# Designing a minibinder against a DUF7674 family protein from Vibrio vulnificus

Target sequence: MKRSISSASFILQLIEVVPELRVVYDEHIADYDELLEHVFMADVTRFAECLFAQKSHSDTLSRLIMFIDKAYSSDDEELKELISVSFLENISKKDNTYLEFISLLSPELKLELSKYD

Starting binder sequence: MSEEHFQEAFAVFRRLLAENADRLGGADKAAQELRRRMREYGPLTPEQKQVFVDEYKRFFAEVAERRR

Structure prediction before any mutation:
Amino acid sequence: MKRSISSASFILQLIEVVPELRVVYDEHIADYDELLEHVFMADVTRFAECLFAQKSHSDTLSRLIMFIDKAYSSDDEELKELISVSFLENISKKDNTYLEFISLLSPELKLELSKYD
Amino acid sequence: MSEEHFQEAFAVFRRLLAENADRLGGADKAAQELRRRMREYGPLTPEQKQVFVDEYKRFFAEVAERRR
């Protein structure tokens, strides 16, 4: 049986690594009564971009990106797709900090991001 | 949320999804606008939440199908 539980499990683990995401997660559940993985991951993109713009939360951002990179390196194709289409594709190319922000991504994540150019 | 505000919110939501239907992440603007309206006009009832959730799931299924 193939399930999306790995995507939900990933998101819960991400929140453990990045407790600062708990607020984002709690708001999501309050809004929808369930986890919509693609919607939540778009919010993770926004959260990461906000951290980058603030400059004062670099440790938090590093933990976030390292964990996403680890997940993208897995054999779980559904998880890799979630990261690609809901985290990477939602990075705002129109922000004046875009090139600097994406420089934080691993080579594998940058390669995947290039599919959306 | 009142029925009047809910119907307006749903109409805008569907329009924003349609305007961004080229990618699975295209729901971001629709989600942000819905969140703004919930802050302004009050939360959705459980039945109203399900309407939006069902529409999200329909959107994701349609976009995923087009990309294949």

All structures and binding outcomes here were predicted by computation, and none was measured in an assay.

## Trial 1: L24I+R35Y+K49E

With L24I+R35Y+K49E, the binder was predicted to bind much more weakly than its parent, the starting design. No reliable pose emerged. In the parent, Leu24 lay against target Val85, Arg35 formed salt bridges with target Glu27, Asp31 and Asp43, and Lys49 paired with target Asp33. Removing positive charges and adding a negative one probably suited this acidic surface poorly.

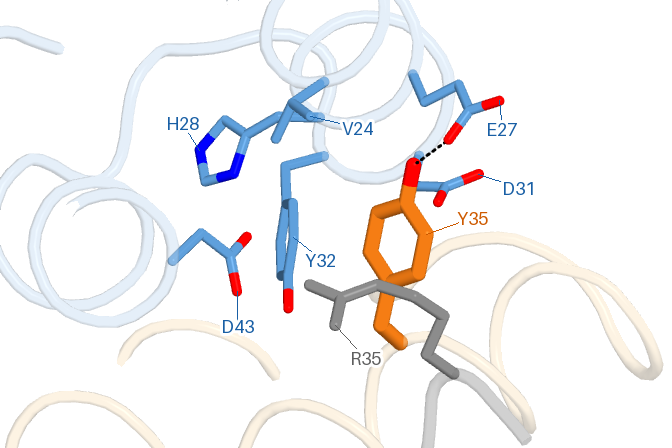
R35Y near target Glu27, Asp31 and Asp43, with the old side chain gray, the new one orange and target residues blue. The close-ups each come from a single predicted structure, whose polar contacts are dashed; only those that persist from model to model count as bonds in the text.

## Trial 2: R35Y+M38Y+R67K

R35Y+M38Y+R67K was also predicted to bind far more weakly, again without a dependable pose. Binder Met38 had rested on target Asp31, while Arg67 only grazed target Val85. The shared R35Y mutation was a natural suspect, since tyrosine cannot form salt bridges, but neither trial isolated it.

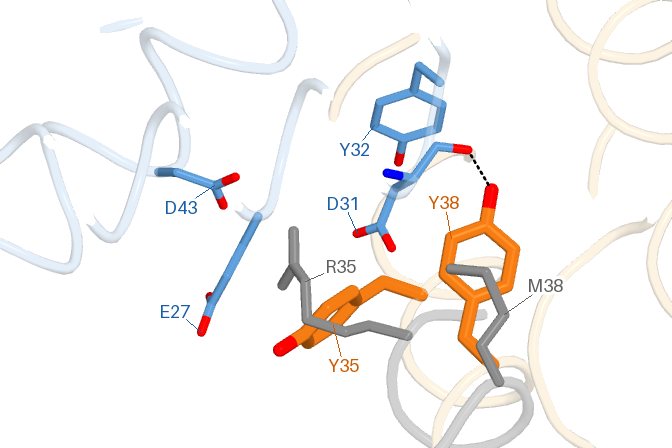
R35Y and M38Y beside target Glu27, Asp31, Tyr32 and Asp43.

## Trial 3: R23A+F60Q

The R23A+F60Q variant was predicted to bind more weakly. In a binder loop, Ala23 gave up arginine's packing on target Glu89 and hydrogen bond to Asn90. In the binder's third helix, Gln60 merely brushed target Glu37 and His38, whereas phenylalanine had packed against His38 and Val39. Either loss could have mattered, and binder Asp28 also lost its salt bridge to target Arg46.

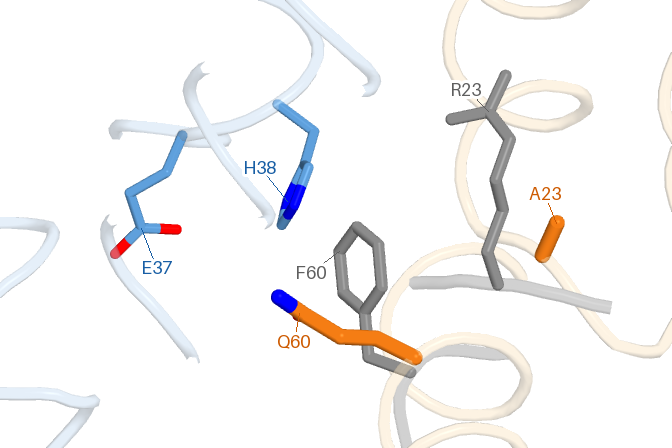
F60Q and R23A with target Glu37 and His38, the old binder superimposed on the new pose.

## Trial 4: R35H+R39H

R35H+R39H, in the binder's second helix, was predicted to bind about as tightly as the parent, which was retained. His35 replaced arginine's salt bridges with a hydrogen bond to target Asp31, and binder residue 39 lost only a marginal contact with target Glu27. A polar hydrogen-bond donor could apparently stand in for arginine here.

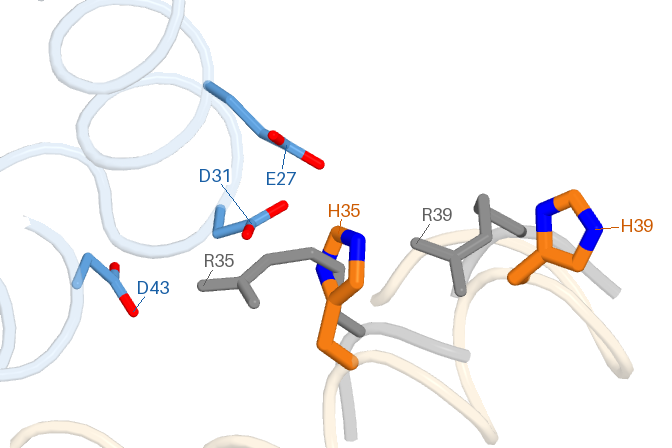
R35H and R39H near target Glu27, Asp31 and Asp43.

## Trial 5: R23K+Q50R+A64K

R23K+Q50R+A64K was predicted to bind much more tightly and became the parent. Binder Lys64 packed against and hydrogen-bonded to target His38, where alanine had made no stable contact. Lys23 still leaned on target Glu89 but lost the bond to Asn90, and binder residue 50 had no lasting contact before or after. Lysine's reach at 64 was a plausible source of the gain, though added positive charge may also have helped.

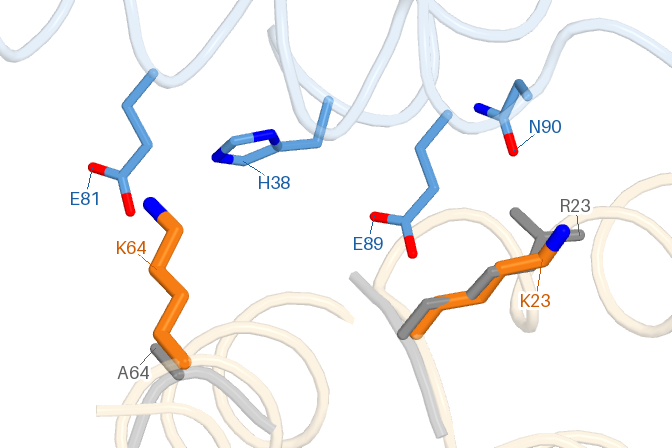
R23K and A64K with target His38, Glu81, Glu89 and Asn90.

## Trial 6: L24A+Q32A+K57H

Weaker binding was predicted for L24A+Q32A+K57H. Binder Leu24 had covered target His38 and Val85, whereas the smaller alanine met Glu81 in a shifted pose. Binder Ala32 lost a faint contact with target Arg46, and His57 reduced a salt bridge with target Glu34 to a hydrogen bond. Binder Asp28 left Arg46 for target Ser86 and Asn90, new hydrogen bonds that apparently did not compensate.

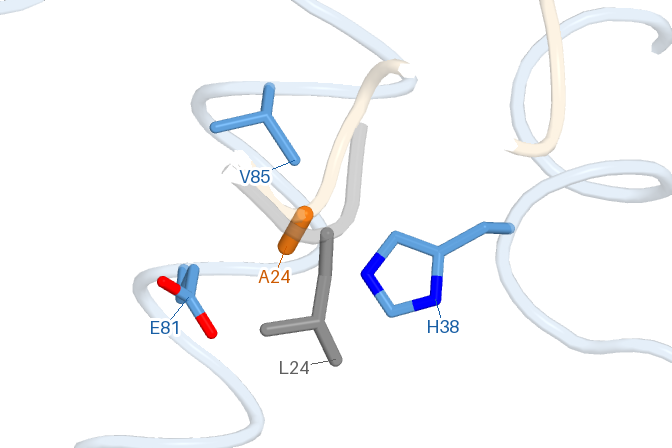
L24A with target His38, Glu81 and Val85, the old binder superimposed on the new pose.

## Trial 7: Q32N+F60Y

Q32N+F60Y was predicted to bind far more weakly. Binder Tyr60 gained a hydrogen bond to target His38 but lost phenylalanine's packing on Val39, and the shorter Asn32 no longer reached target Arg46. Binder Leu24 also came away from His38. Like glutamine earlier, the more polar tyrosine may have fitted poorly beside the nonpolar Val39.

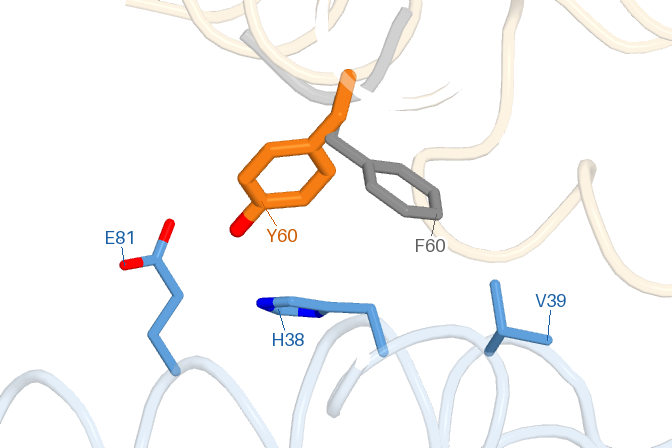
F60Y beside target His38, Val39 and Glu81.

## Trial 8: Y56M+K57L+R67H

For Y56M+K57L+R67H, predicted binding was much weaker, with no trustworthy pose. In the parent, Tyr56 had hydrogen-bonded to target Tyr32 and nestled against Tyr32, Leu36 and Val39. Binder Lys57 and Arg67 had formed salt bridges with target Glu34 and Glu89, respectively. Losing the ring and these charges together probably removed too much of the third helix's hold.

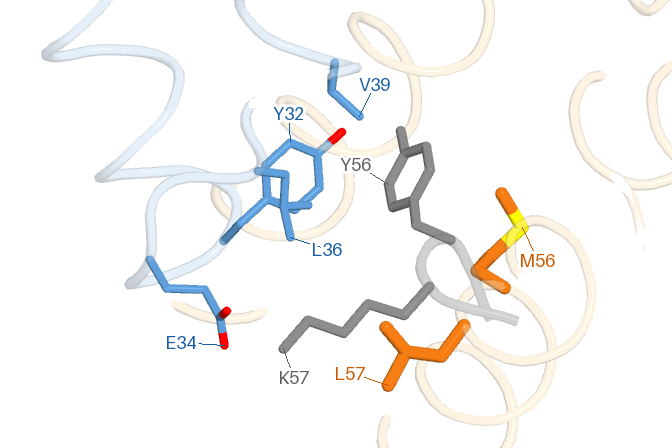
Y56M and K57L with target Tyr32, Glu34, Leu36 and Val39, the variant superimposed on the parent's pose.

## Trial 9: K49W+V53K

K49W+V53K likewise was predicted to bind far more weakly, and its placement was uncertain. Binder Lys49 had paired with target Asp33 and hydrogen-bonded to the Ala30 backbone, while Val53 sat against target Tyr32, Glu34 and Leu36. Tryptophan could not supply the charge, and lysine may have been too long and polar for valine's site.

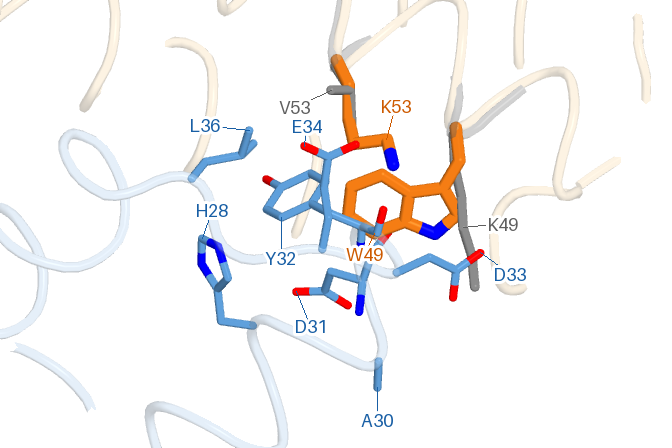
K49W and V53K with target Ala30, Tyr32, Asp33, Glu34 and Leu36, the variant superimposed on the parent's pose.

## Trial 10: Q32L+R35L

The Q32L+R35L binder was predicted to bind much more weakly and could not be placed reliably. Its Gln32 had only skimmed target Arg46, so Arg35 seemed the greater loss. Unlike histidine, leucine offers no side-chain hydrogen bond to target Asp31.

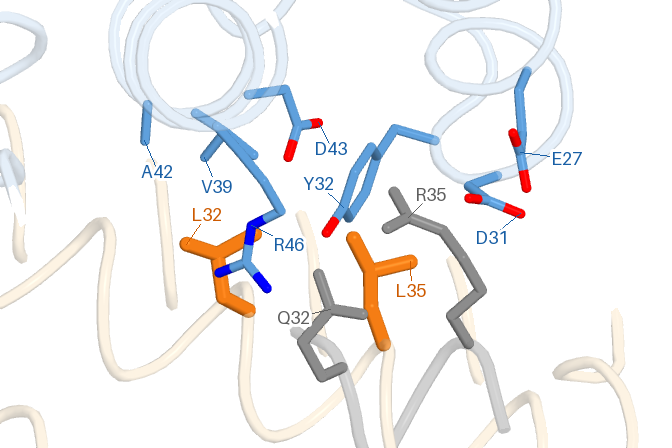
R35L and Q32L near target Glu27, Asp31, Asp43 and Arg46.

## Trial 11: P46I+K57I

P46I+K57I gave a design predicted to bind far more weakly. Binder Ile57 touched target Met1 instead of forming lysine's salt bridge with Glu34, and Ile46 lost proline's slight contact with target Asp33. The missing charge pair was a likely cause, although replacing proline could also have altered the start of the third helix.

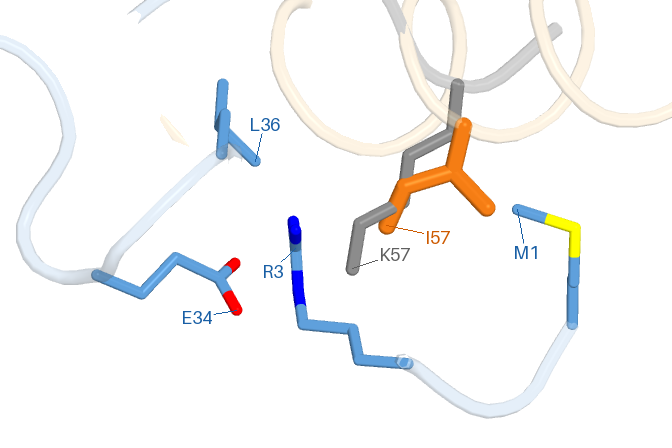
K57I with target Met1, Arg3, Glu34 and Leu36.

## Trial 12: L34Y+R35E

Much weaker binding was predicted with L34Y+R35E. Binder Tyr34 packed against target Tyr32, which leucine had only grazed, and hydrogen-bonded to the Asp31 backbone. Binder Glu35, however, put negative charge beside target Asp31 and Asp43, formerly arginine's partners. Repulsion probably outweighed the added contacts.

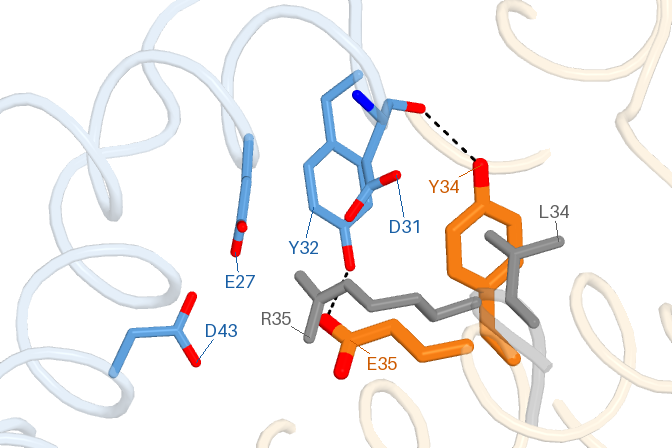
R35E and L34Y beside target Glu27, Asp31, Tyr32 and Asp43.

## Trial 13: Q32A+Y56L+R67H

Q32A+Y56L+R67H was predicted to bind much more weakly too. Binder Leu56 still met target Tyr32 and Val39 but lost the hydrogen bond to Tyr32 and the packing on Leu36. Binder His67 gave up the salt bridge with target Glu89, and Ala32 made no lasting contact. Leucine may have covered too little of the patch, but R67H had also accompanied Y56M, so their effects remained entangled.

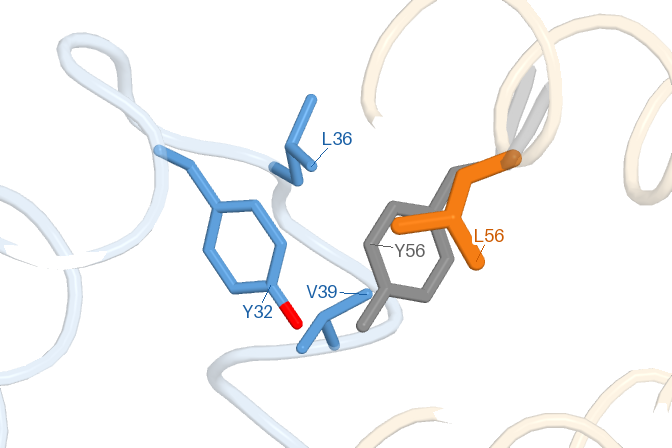
Y56L with target Tyr32, Leu36 and Val39.

## Trial 14: A31M+Y41E

A31M+Y41E was predicted to bind more tightly and became the next parent. Binder Met31 reached target Tyr32 and Val39, where alanine had made no consistent contact, while binder residue 41 stayed out of contact. The longer nonpolar side chain probably filled unused space. Elsewhere, binder Lys64 gained a salt bridge with target Glu78, while Lys23 loosened from target Glu89 and Arg35 left target Glu27.

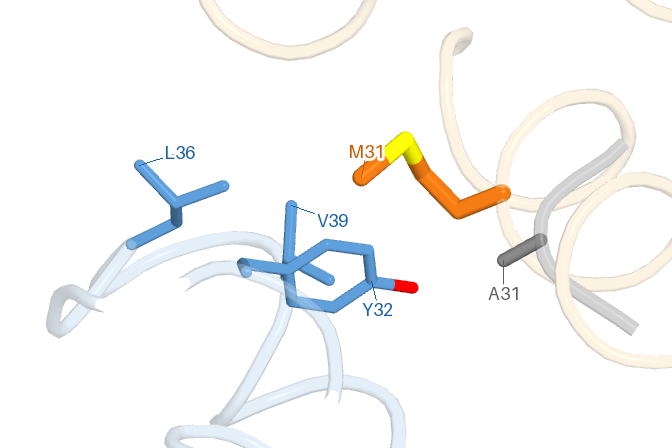
A31M beside target Tyr32, Leu36 and Val39.

## Trial 15: Q32I+Y56E

With Q32I+Y56E, the design was predicted to bind far more weakly. Binder Ile32 lost the packing that glutamine had by then established on target Arg46. Binder Glu56 kept contact with target Val39 but not Leu36. A carboxylate probably suited that nonpolar surface poorly. Since the parent's Tyr56 no longer hydrogen-bonded to target Tyr32, its value seemed to lie in the ring's packing.

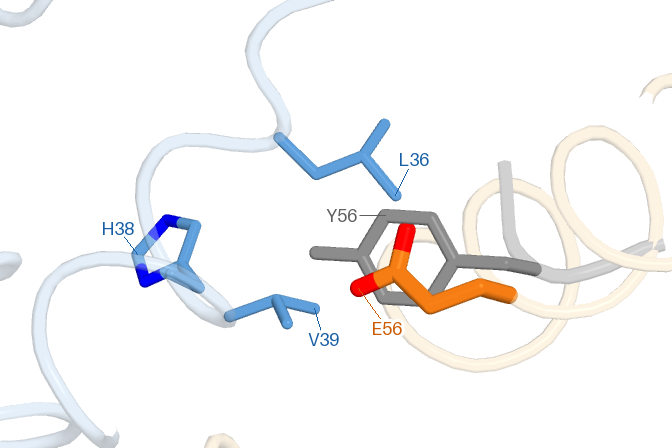
Y56E near target Leu36, His38 and Val39.

## Trial 16: K23R+A27G+F59G

The K23R+A27G+F59G variant was predicted to bind more tightly and was carried forward as the parent. Binder Lys23 had hardly reached target Glu89, but the restored arginine formed a salt bridge with it and hydrogen-bonded to Asn90 and the Val85 backbone. Arginine's broad guanidinium group can serve several partners at once. Neither binder position 27 nor 59 contacted the target steadily before or after, though the glycines may have helped indirectly, as binder Asp28 now settled against target Ala42.

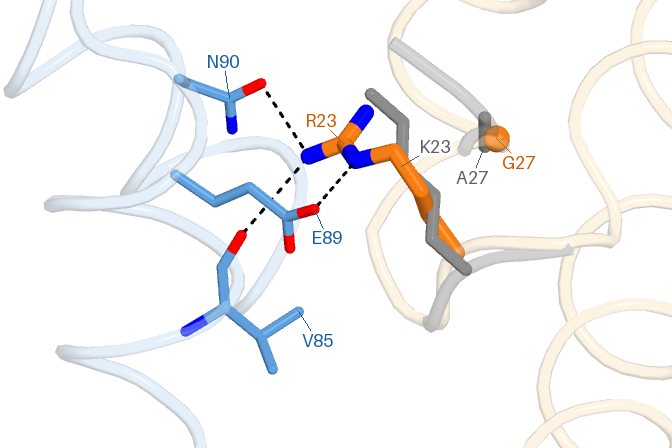
K23R with target Val85, Glu89 and Asn90.

## Trial 17: Q32D+R39N

Q32D+R39N was predicted to bind more weakly. Binder Asp32 formed a salt bridge with target Arg46, but binder Asp28 lost its own, along with its packing on target Ala42. The new pair therefore seemed to displace an existing one. Binder residue 39 made no stable contact in either form, though its lost charge may have contributed.

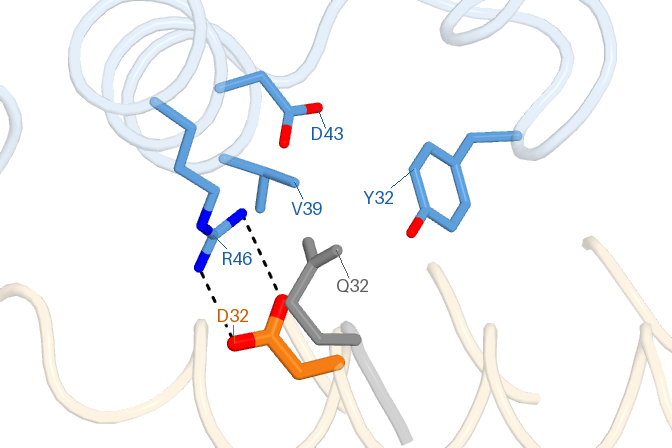
Q32D with target Tyr32, Val39, Asp43 and Arg46.

## Trial 18: R35I+K49R+K64H

R35I+K49R+K64H was predicted to bind much more weakly. Binder Arg49 preserved the salt bridge with target Asp33, but Ile35 only rested on target Asp31, losing the salt bridges to it and Asp43. Binder His64 scarcely reached target Glu78 and Glu81, both previously paired with lysine. These lost charge pairs offered the likeliest explanation.

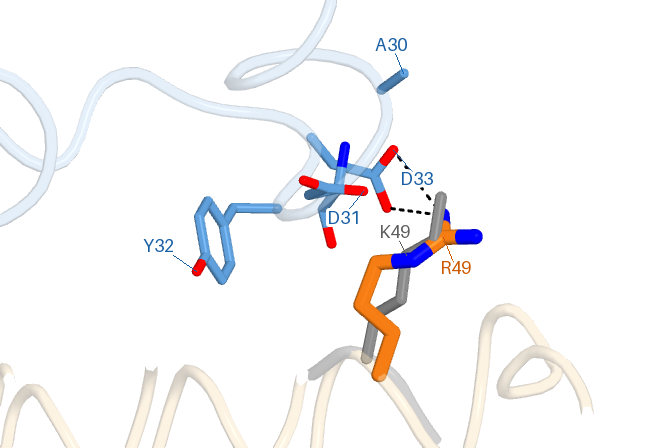
K49R beside target Ala30, Asp31, Tyr32 and Asp33.

## What this target wants from a binder

The best design came from trial 16 and was predicted to bind much more tightly than the start, with a confidently modelled interface. It carried A27G+A31M+Y41E+Q50R+F59G+A64K, with position 23 back to arginine.

Final binder sequence: MSEEHFQEAFAVFRRLLAENADRLGGGDKAMQELRRRMREEGPLTPEQKRVFVDEYKRGFAEVKERRR

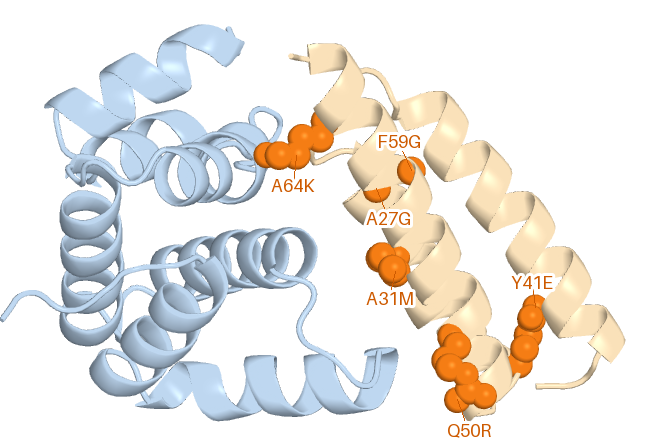
The final complex, with the target pale blue, the binder pale orange and side chains that differ from the start as orange spheres.

The predictions favored nonpolar packing surrounded by charge pairs, although mutations always came in groups, so individual roles remain inferences. Binder Met31, Val53 and Tyr56 covered the patch formed by target Tyr32, Leu36 and Val39, with Phe60 on target His38 and Leu24 on target Glu81 and Val85. These positions appeared to need hydrophobic side chains, with aromatic rings at 56 and 60.

Around them, the predictions favored long, positive binder side chains: Arg23 for target Glu89, Arg35 for Asp31 and Asp43, Lys49 for Asp33, Lys57 for Glu34, and Lys64 for Glu78 and Glu81. Histidine was tolerated at 35 in the starting design. Target Arg46 was best served by binder Asp28, with a neutral Gln32 alongside.

The predictions argued against acidic or hydrophobic replacements at binder positions 35, 49 and 57, against shrinking or adding polarity to the nonpolar contacts, and against a competing acid at 32. A new hydrogen bond or salt bridge was no guarantee of tighter predicted binding when established contacts were lost with it.